# Mutations in a minibinder against a Paracoccus thermonuclease family protein

The target is a thermonuclease family protein from Paracoccus.

Target sequence: MPTEVAAPATPSRFDFAGQVTRVVDGDTFWINGQRSRVRVWGLDAPEIGNAGGSTATAQLAGLVSGHSVQCRMRDVDRYGRIVGQCWLPDGRDIAATMMISSGTAREYCRFSGNYYGTC

Starting binder: QEPEPEFPDLALFRFFLEFAARVLARSKRILASGEPPEPGEQSAAEIARLERKHARYLAFFRRKEAQ

The predicted pose of the binder on its target:
């Protein structure tokens, strides 16, 4: 039986929003109007210098670059990144979409608690 | 032992502490309301974890601010 990614609907309220201005790697980007990076909650992508990292980065960039995203803050990490669950204008959860489409990014099960159903 | 925060500067650190406090207050109100959670709402366990982290980061921030 294939593993299905549980893609949540868009919430009625968000904590922050902005246009994506730069993708750092497969789970981290900058948005206009934020003073720190946004790390995608529940998503674990290979680092840009590791196997699969360039692919994951390109896939996130193709998904989000130039679009406004709307996010809920779920955490802040020790580096000052906002750890956010974010949605595209068409209503797709960014983490879920990456898990479905990238082939290299996976659910970050330690932190997500199987929220997306792939652990 | 959880590692200490490595925020780039104190102004950003203060901003995040204030932002996290607002999110926690909202999440606690929603949890207490009994309404079904929307996508992105924190569980009780997530709220408790973030609250402990916020308290630890706030204590660290206050020590740095006093220097």

All structures and binding effects described here are computed, not measured.

## A11N, F15M, F19L and R49A

In the binder's first helix, Phe19 rests against the target's Phe16, Met73 and Ile82, while Ala11 and Phe15 graze target Arg35. Arg49, in the second helix, grazes target Phe111. The combined change is predicted to hurt binding. Leu19 reaches only Met73, suggesting that it underfills this hydrophobic patch, though the mutations are not separated.

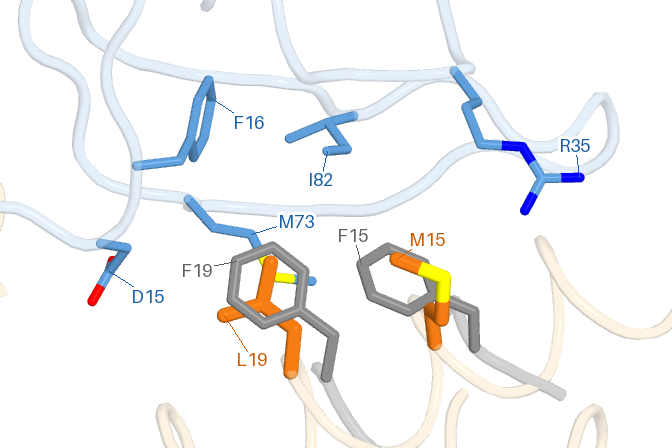
F19L and F15M near target Arg35, Met73 and Ile82, with old side chains gray, new ones orange and target residues blue. In every panel, a dashed line is a polar contact in that particular model; some don't hold up in repeat predictions, and the text doesn't count them.

## P5D, A20L, E38L and P39W

In the binder's central loop, Glu38 hydrogen-bonds to target Ser12, and Pro39 lies against target Pro8, Ala9, Pro11 and Trp87. Pro5 and Ala20 lightly touch target Arg78 and Met73, respectively. Swapped into the working design, these mutations severely impair predicted binding. The variant cannot be placed reliably, so contacts offer no explanation.

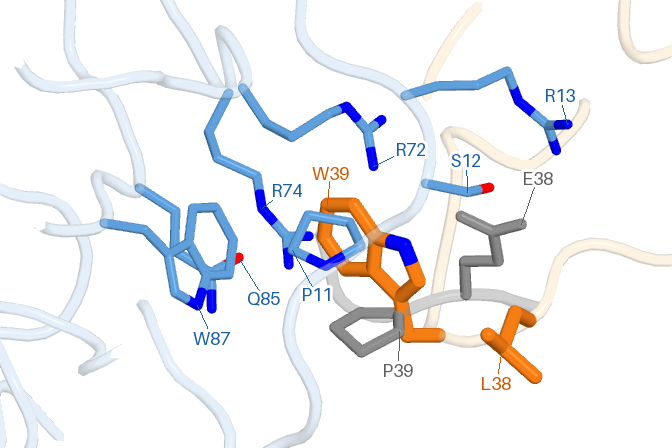
P39W and E38L near target Ser12, Arg13 and Trp87.

## F16N

The binder's Phe16, in the first helix, covers target Val76, Gly80, Arg81 and Ile82. Given F16N, the binder is expected to bind about as well as before. Asn16 hydrogen-bonds to Ser36 and the Gly80 backbone, while binder Phe13 takes up Val76 and Gly80, which may offset the lost ring.

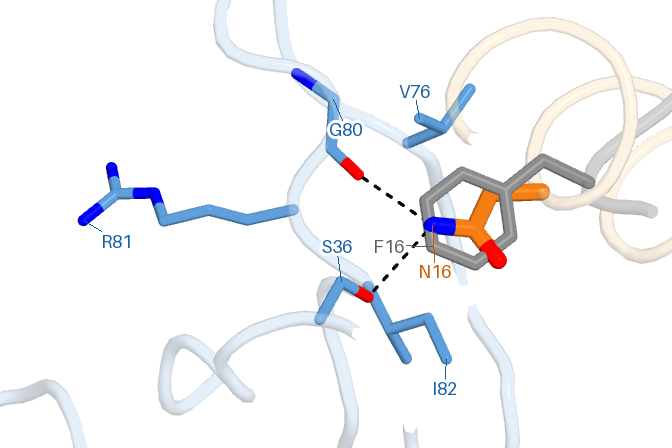
F16N with target Ser36, Val76, Gly80 and Ile82.

## F16Y, P39L, E41W and E46D

Alongside Phe16 and Pro39, this variant replaces binder Glu41 and Glu46, which form salt bridges with target Arg72 and Arg74, respectively. The binder ends up with far worse predicted binding. Both bridges vanish, a plausible cost, and Tyr16 contacts target Ser36 and Ile82.

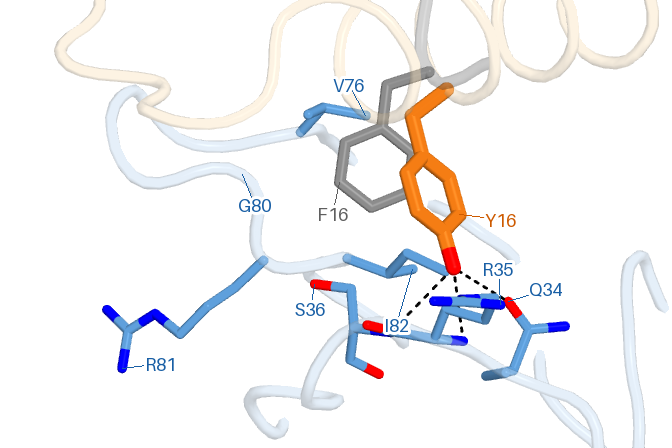
F16Y with target Ser36, Val76 and Ile82.

## E4D, P8E, V23I and Y57M

The backbone of binder Glu4 hydrogen-bonds to target Arg78, Pro8 grazes target Tyr79, and Val23 meets target Met73. Tyr57, in the second helix, lies along target Val76, Asp77 and Arg78. The change seems to hurt predicted binding. Asp4 and Met57 make only faint contact, and binder Phe19 leaves target Phe16, but no single cause emerges.

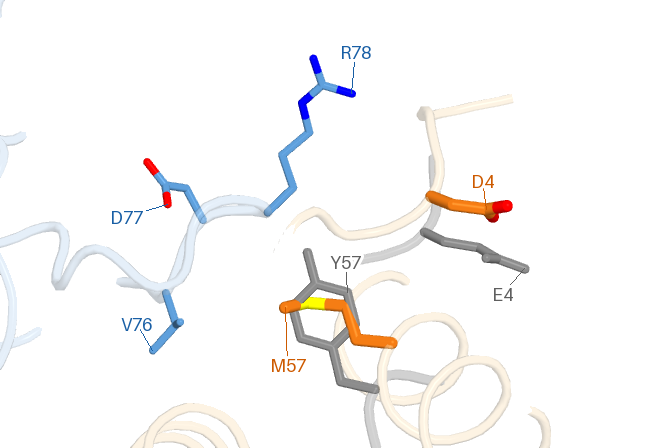
Y57M and E4D near target Val76, Asp77 and Arg78.

## E35A

The binder's Glu35, in the central loop, has no lasting contact with the target. Swapped in, E35A boosts predicted binding, and the variant becomes the working design. Ala35 only brushes target Arg13, but binder Ile30 now leans on that arginine and the Pro36 backbone hydrogen-bonds to it. The smaller side chain may let the loop settle around Arg13.

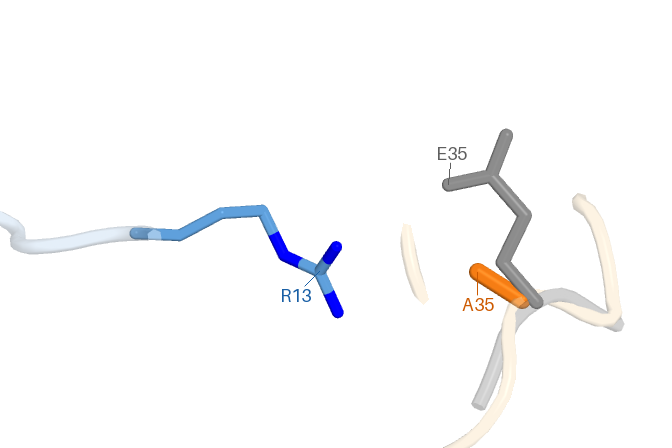
E35A beside target Arg13, with the old binder laid onto the new pose.

## V23T, E38R, E41D and Y57M

Binder Glu38 and Glu41 now both pair with target Arg13, and Glu41 also with Arg72. Val23 contacts target Asp15 and Met73, and Tyr57 still spans target Val76 to Arg78. With these mutations, the binder is expected to bind much worse. Arg38 puts positive charge beside Arg13, Asp41 misses Arg72, and Thr23 makes little contact. Repulsion probably contributes.

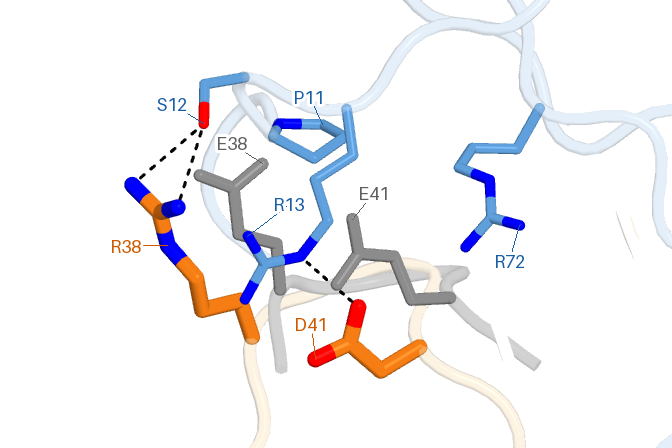
E38R and E41D with target Ser12, Arg13 and Arg72.

## P5Y

Pro5, in the binder's N-terminal loop, grazes target Arg78. With P5Y, predicted binding ends up weaker. Tyr5 lies against Arg78, but binder Pro3, Glu6 and Tyr57 lose their packing there, so the ring may displace more than it adds.

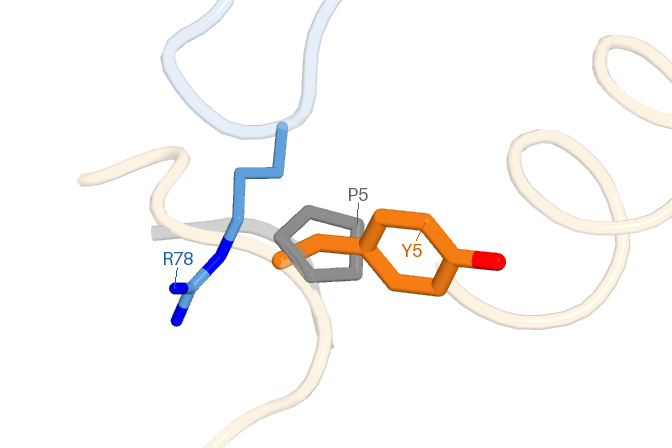
P5Y with target Arg78.

## E4D

Binder Glu4 holds target Arg78 through its backbone. The E4D change seems to do nothing to predicted binding. Asp4 keeps that hydrogen bond, which presumably depends little on side-chain length.

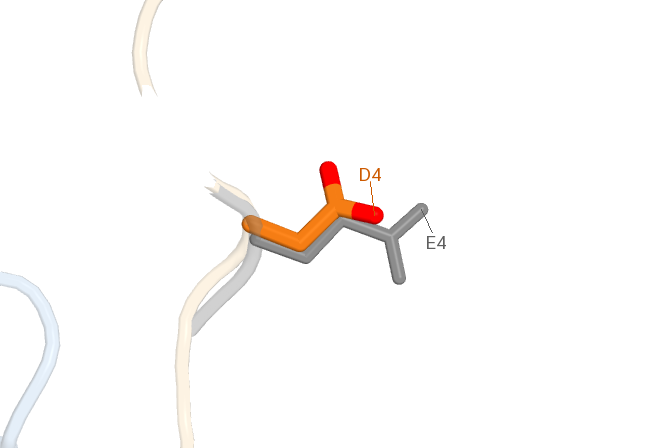
E4D, with no target residue close enough to be drawn.

## E6A

Binder Glu6 contacts target Arg78 and Tyr79, holding Arg78 by a salt bridge and a backbone hydrogen bond. Swapped into the working design, E6A leaves predicted binding about the same. Ala6 retains the backbone bond and the Tyr79 contact, so this salt bridge appears dispensable.

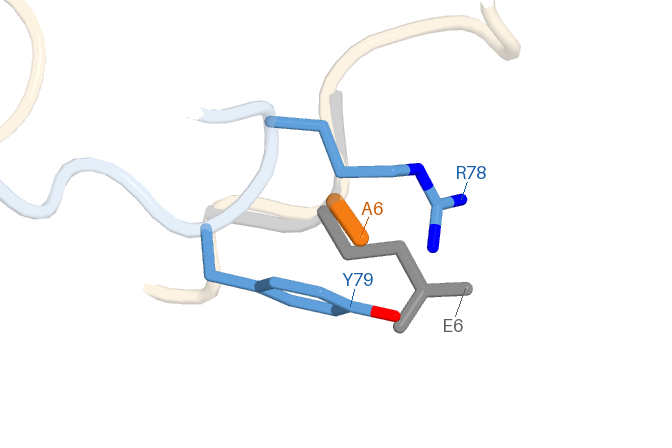
E6A with target Arg78 and Tyr79.

## E38W

Binder Glu38 lies against target Pro11, Ser12 and Arg13, with hydrogen bonds to the latter two and a salt bridge to Arg13. Given E38W, the binder is predicted to bind worse. Trp38 contacts target Arg72 instead, and binder Glu41 also loses its Arg13 bridge. Bulk apparently cannot replace this polar network.

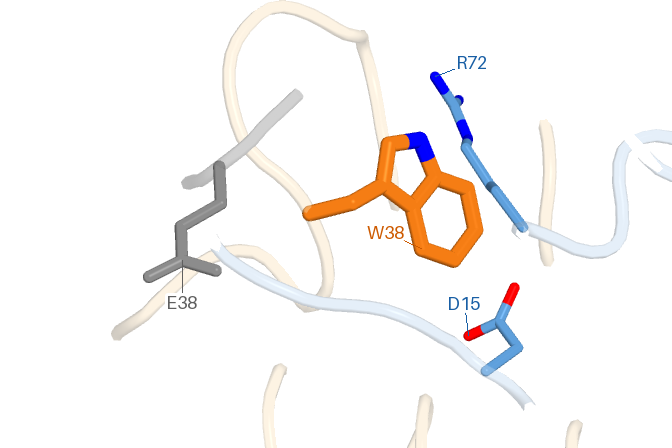
E38W near target Asp15 and Arg72, with the old binder laid onto the new pose.

## E4N, P36S, L50R and Y57F

The backbones of binder Glu4 and Pro36 bond to target Arg78 and Arg13, respectively. Leu50 rests on target Asp75, and Tyr57 on Val76 to Arg78. The binder ends up with far weaker predicted binding. Arg50 gains a salt bridge to Asp75, but Ser36 releases Arg13 and binder Phe19 loses target Ile82. These losses may outweigh the gain.

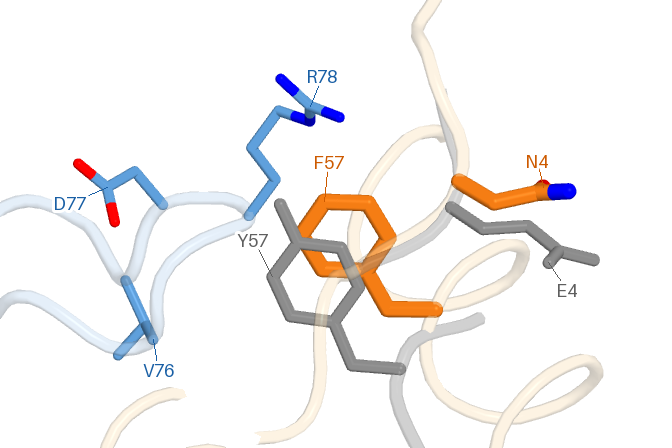
Y57F and E4N near target Val76, Asp77 and Arg78.

## Y57F

Besides its packing, binder Tyr57 hydrogen-bonds to the backbone of target Arg78. The Y57F change seems to make no difference to predicted binding. Phe57 still covers target Val76, Asp77 and Arg78, suggesting that the hydroxyl adds little.

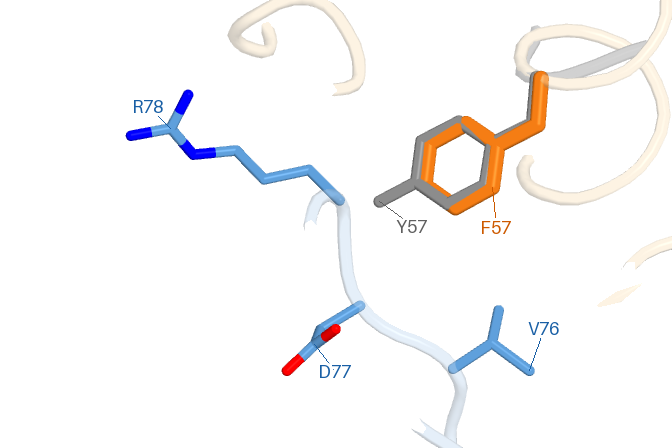
Y57F with target Val76, Asp77 and Arg78.

## P5Y, L12D, A20F and Y57M

In the binder's first helix, Leu12 touches target Arg35 and Ala20 touches target Met73. Pro5 and Tyr57 adjoin target Arg78. Swapped in together, the mutations boost predicted binding, and this variant becomes the working design. Asp12 forms a salt bridge with Arg35, Phe20 spans Met73 and target Val76, Tyr5 meets Arg78, and Met57 keeps only Val76. Since P5Y alone is predicted to be unfavorable, the added charge pair and hydrophobic coverage are plausible causes, though neither is isolated.

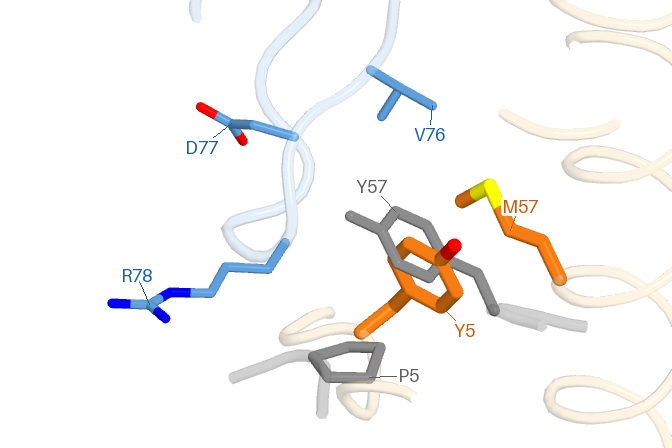
Y57M and P5Y with target Val76, Asp77 and Arg78.

## A11R, F19D, F20K and P37Q

Binder Phe19 and Phe20 together cover target Phe16, Gln34, Met73, Val76 and Ile82. Ala11 and Pro37 skim target Arg35 and Arg13, respectively. Given these mutations, the binder is expected to bind far worse. Asp19 merely brushes Gln34, while Lys20 hydrogen-bonds to it and lies along Met73 and Ile82. Charges probably suit this largely nonpolar surface poorly.

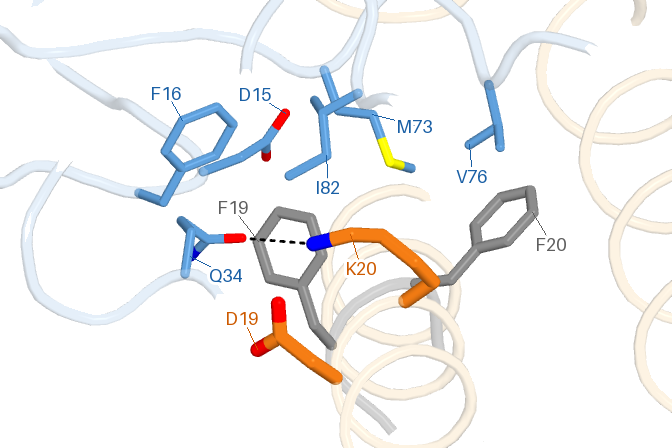
F19D and F20K with target Phe16, Gln34, Met73 and Ile82.

## F7Y, D12E, F19K and E38G

Binder Phe7 sits on target Gly80, Asp12 pairs with target Arg35, Phe19 fills the hydrophobic patch, and Glu38 bridges target Arg13 and Arg72. Predicted binding ends up much worse. Glu12 keeps its bridge, but Tyr7 and Gly38 disengage, and Lys19 only hydrogen-bonds to target Gln34. Lost packing and lost charge pairing may both contribute.

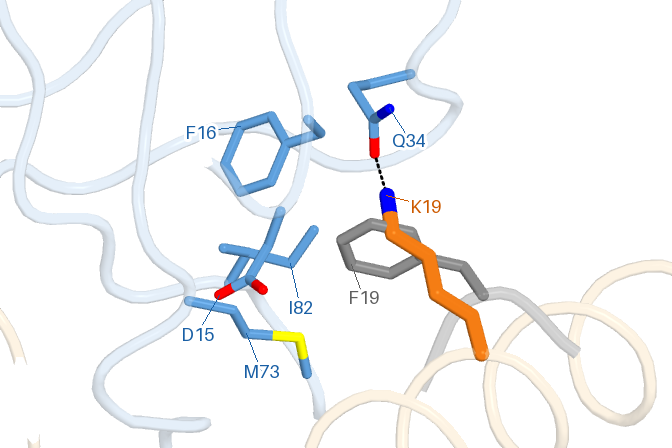
F19K with target Phe16, Gln34, Met73 and Ile82.

## V23S, P36Q, E38T and G40Y

Binder Val23 contacts target Asp15 and Met73, Pro36 and Glu38 hold target Arg13, and Gly40 skims target Arg72, Arg74 and Gln85. The change seems to hurt predicted binding greatly. Tyr40 lies against target Arg72, Gln85 and Trp87, and Ser23 hydrogen-bonds to Asp15. However, Gln36 and Thr38 detach, and neighboring backbone bonds disappear, suggesting a disrupted loop.

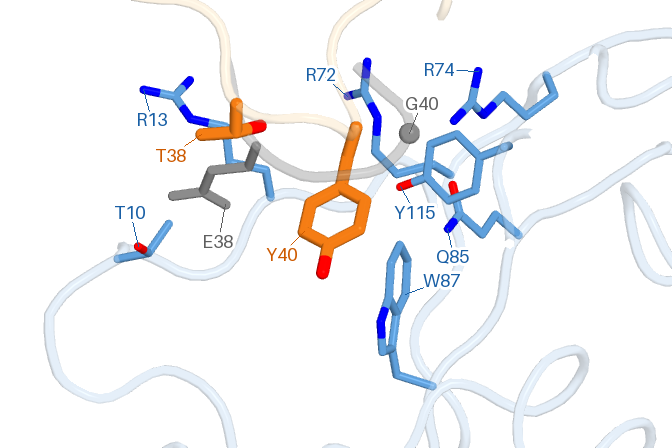
G40Y and E38T near target Arg13, Arg72, Gln85 and Trp87.

## F19Y

Binder Phe19 contacts target Phe16, Gln34, Met73 and Ile82. Swapped into the working design, F19Y impairs predicted binding. Tyr19 keeps all but Ile82, and binder Pro39 loses target Trp87. The added hydroxyl may fit poorly in a site that seems to prefer a plain aromatic ring.

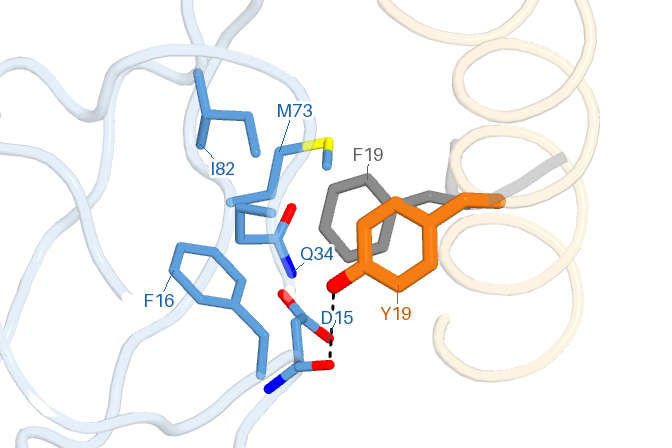
F19Y with target Phe16, Gln34, Met73 and Ile82.

## The final design and what the target favors

The best design carries P5Y, L12D, A20F, E35A and Y57M. It is predicted to bind far better than the starting binder, with a confidently modelled interface.

Final binder: QEPEYEFPDLADFRFFLEFFARVLARSKRILASGAPPEPGEQSAAEIARLERKHARMLAFFRRKEAQ

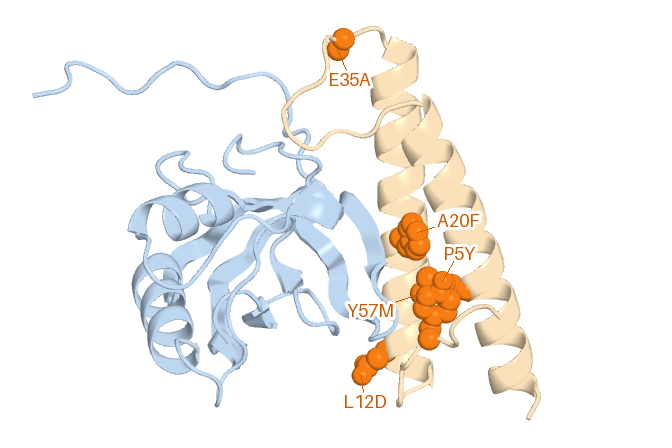
The final complex, with the target pale blue, the binder pale orange and side chains that differ from the start as orange spheres.

The predictions favor nonpolar coverage of the target's Phe16, Met73, Val76 and Ile82, supplied by binder Phe16, Phe19, Phe20 and Val23. Position 16 tolerates asparagine in the starting design, whereas every variant replacing Phe19 fares worse, including the lone change to tyrosine.

Around this patch, the predictions favor complementary charges. Binder Glu38 and Glu41 face target Arg13 and Arg72, and Asp12 faces target Arg35, while binder Arg26 meets target Asp15, and Arg49 and Lys53 meet target Asp75. Glu38 has the strongest support, since every variant replacing it loses ground. The central loop also appears to benefit from a small residue at position 35 and from retaining Pro36 and Pro39, whose backbones bond to target Arg13 and Arg72.

Near target Arg78, binder positions 4, 6 and 57 tolerate some change. The predictions argue against charged or hydroxyl-bearing side chains at position 19, positive charge or bulk at position 38, and new contacts gained at the expense of established ones.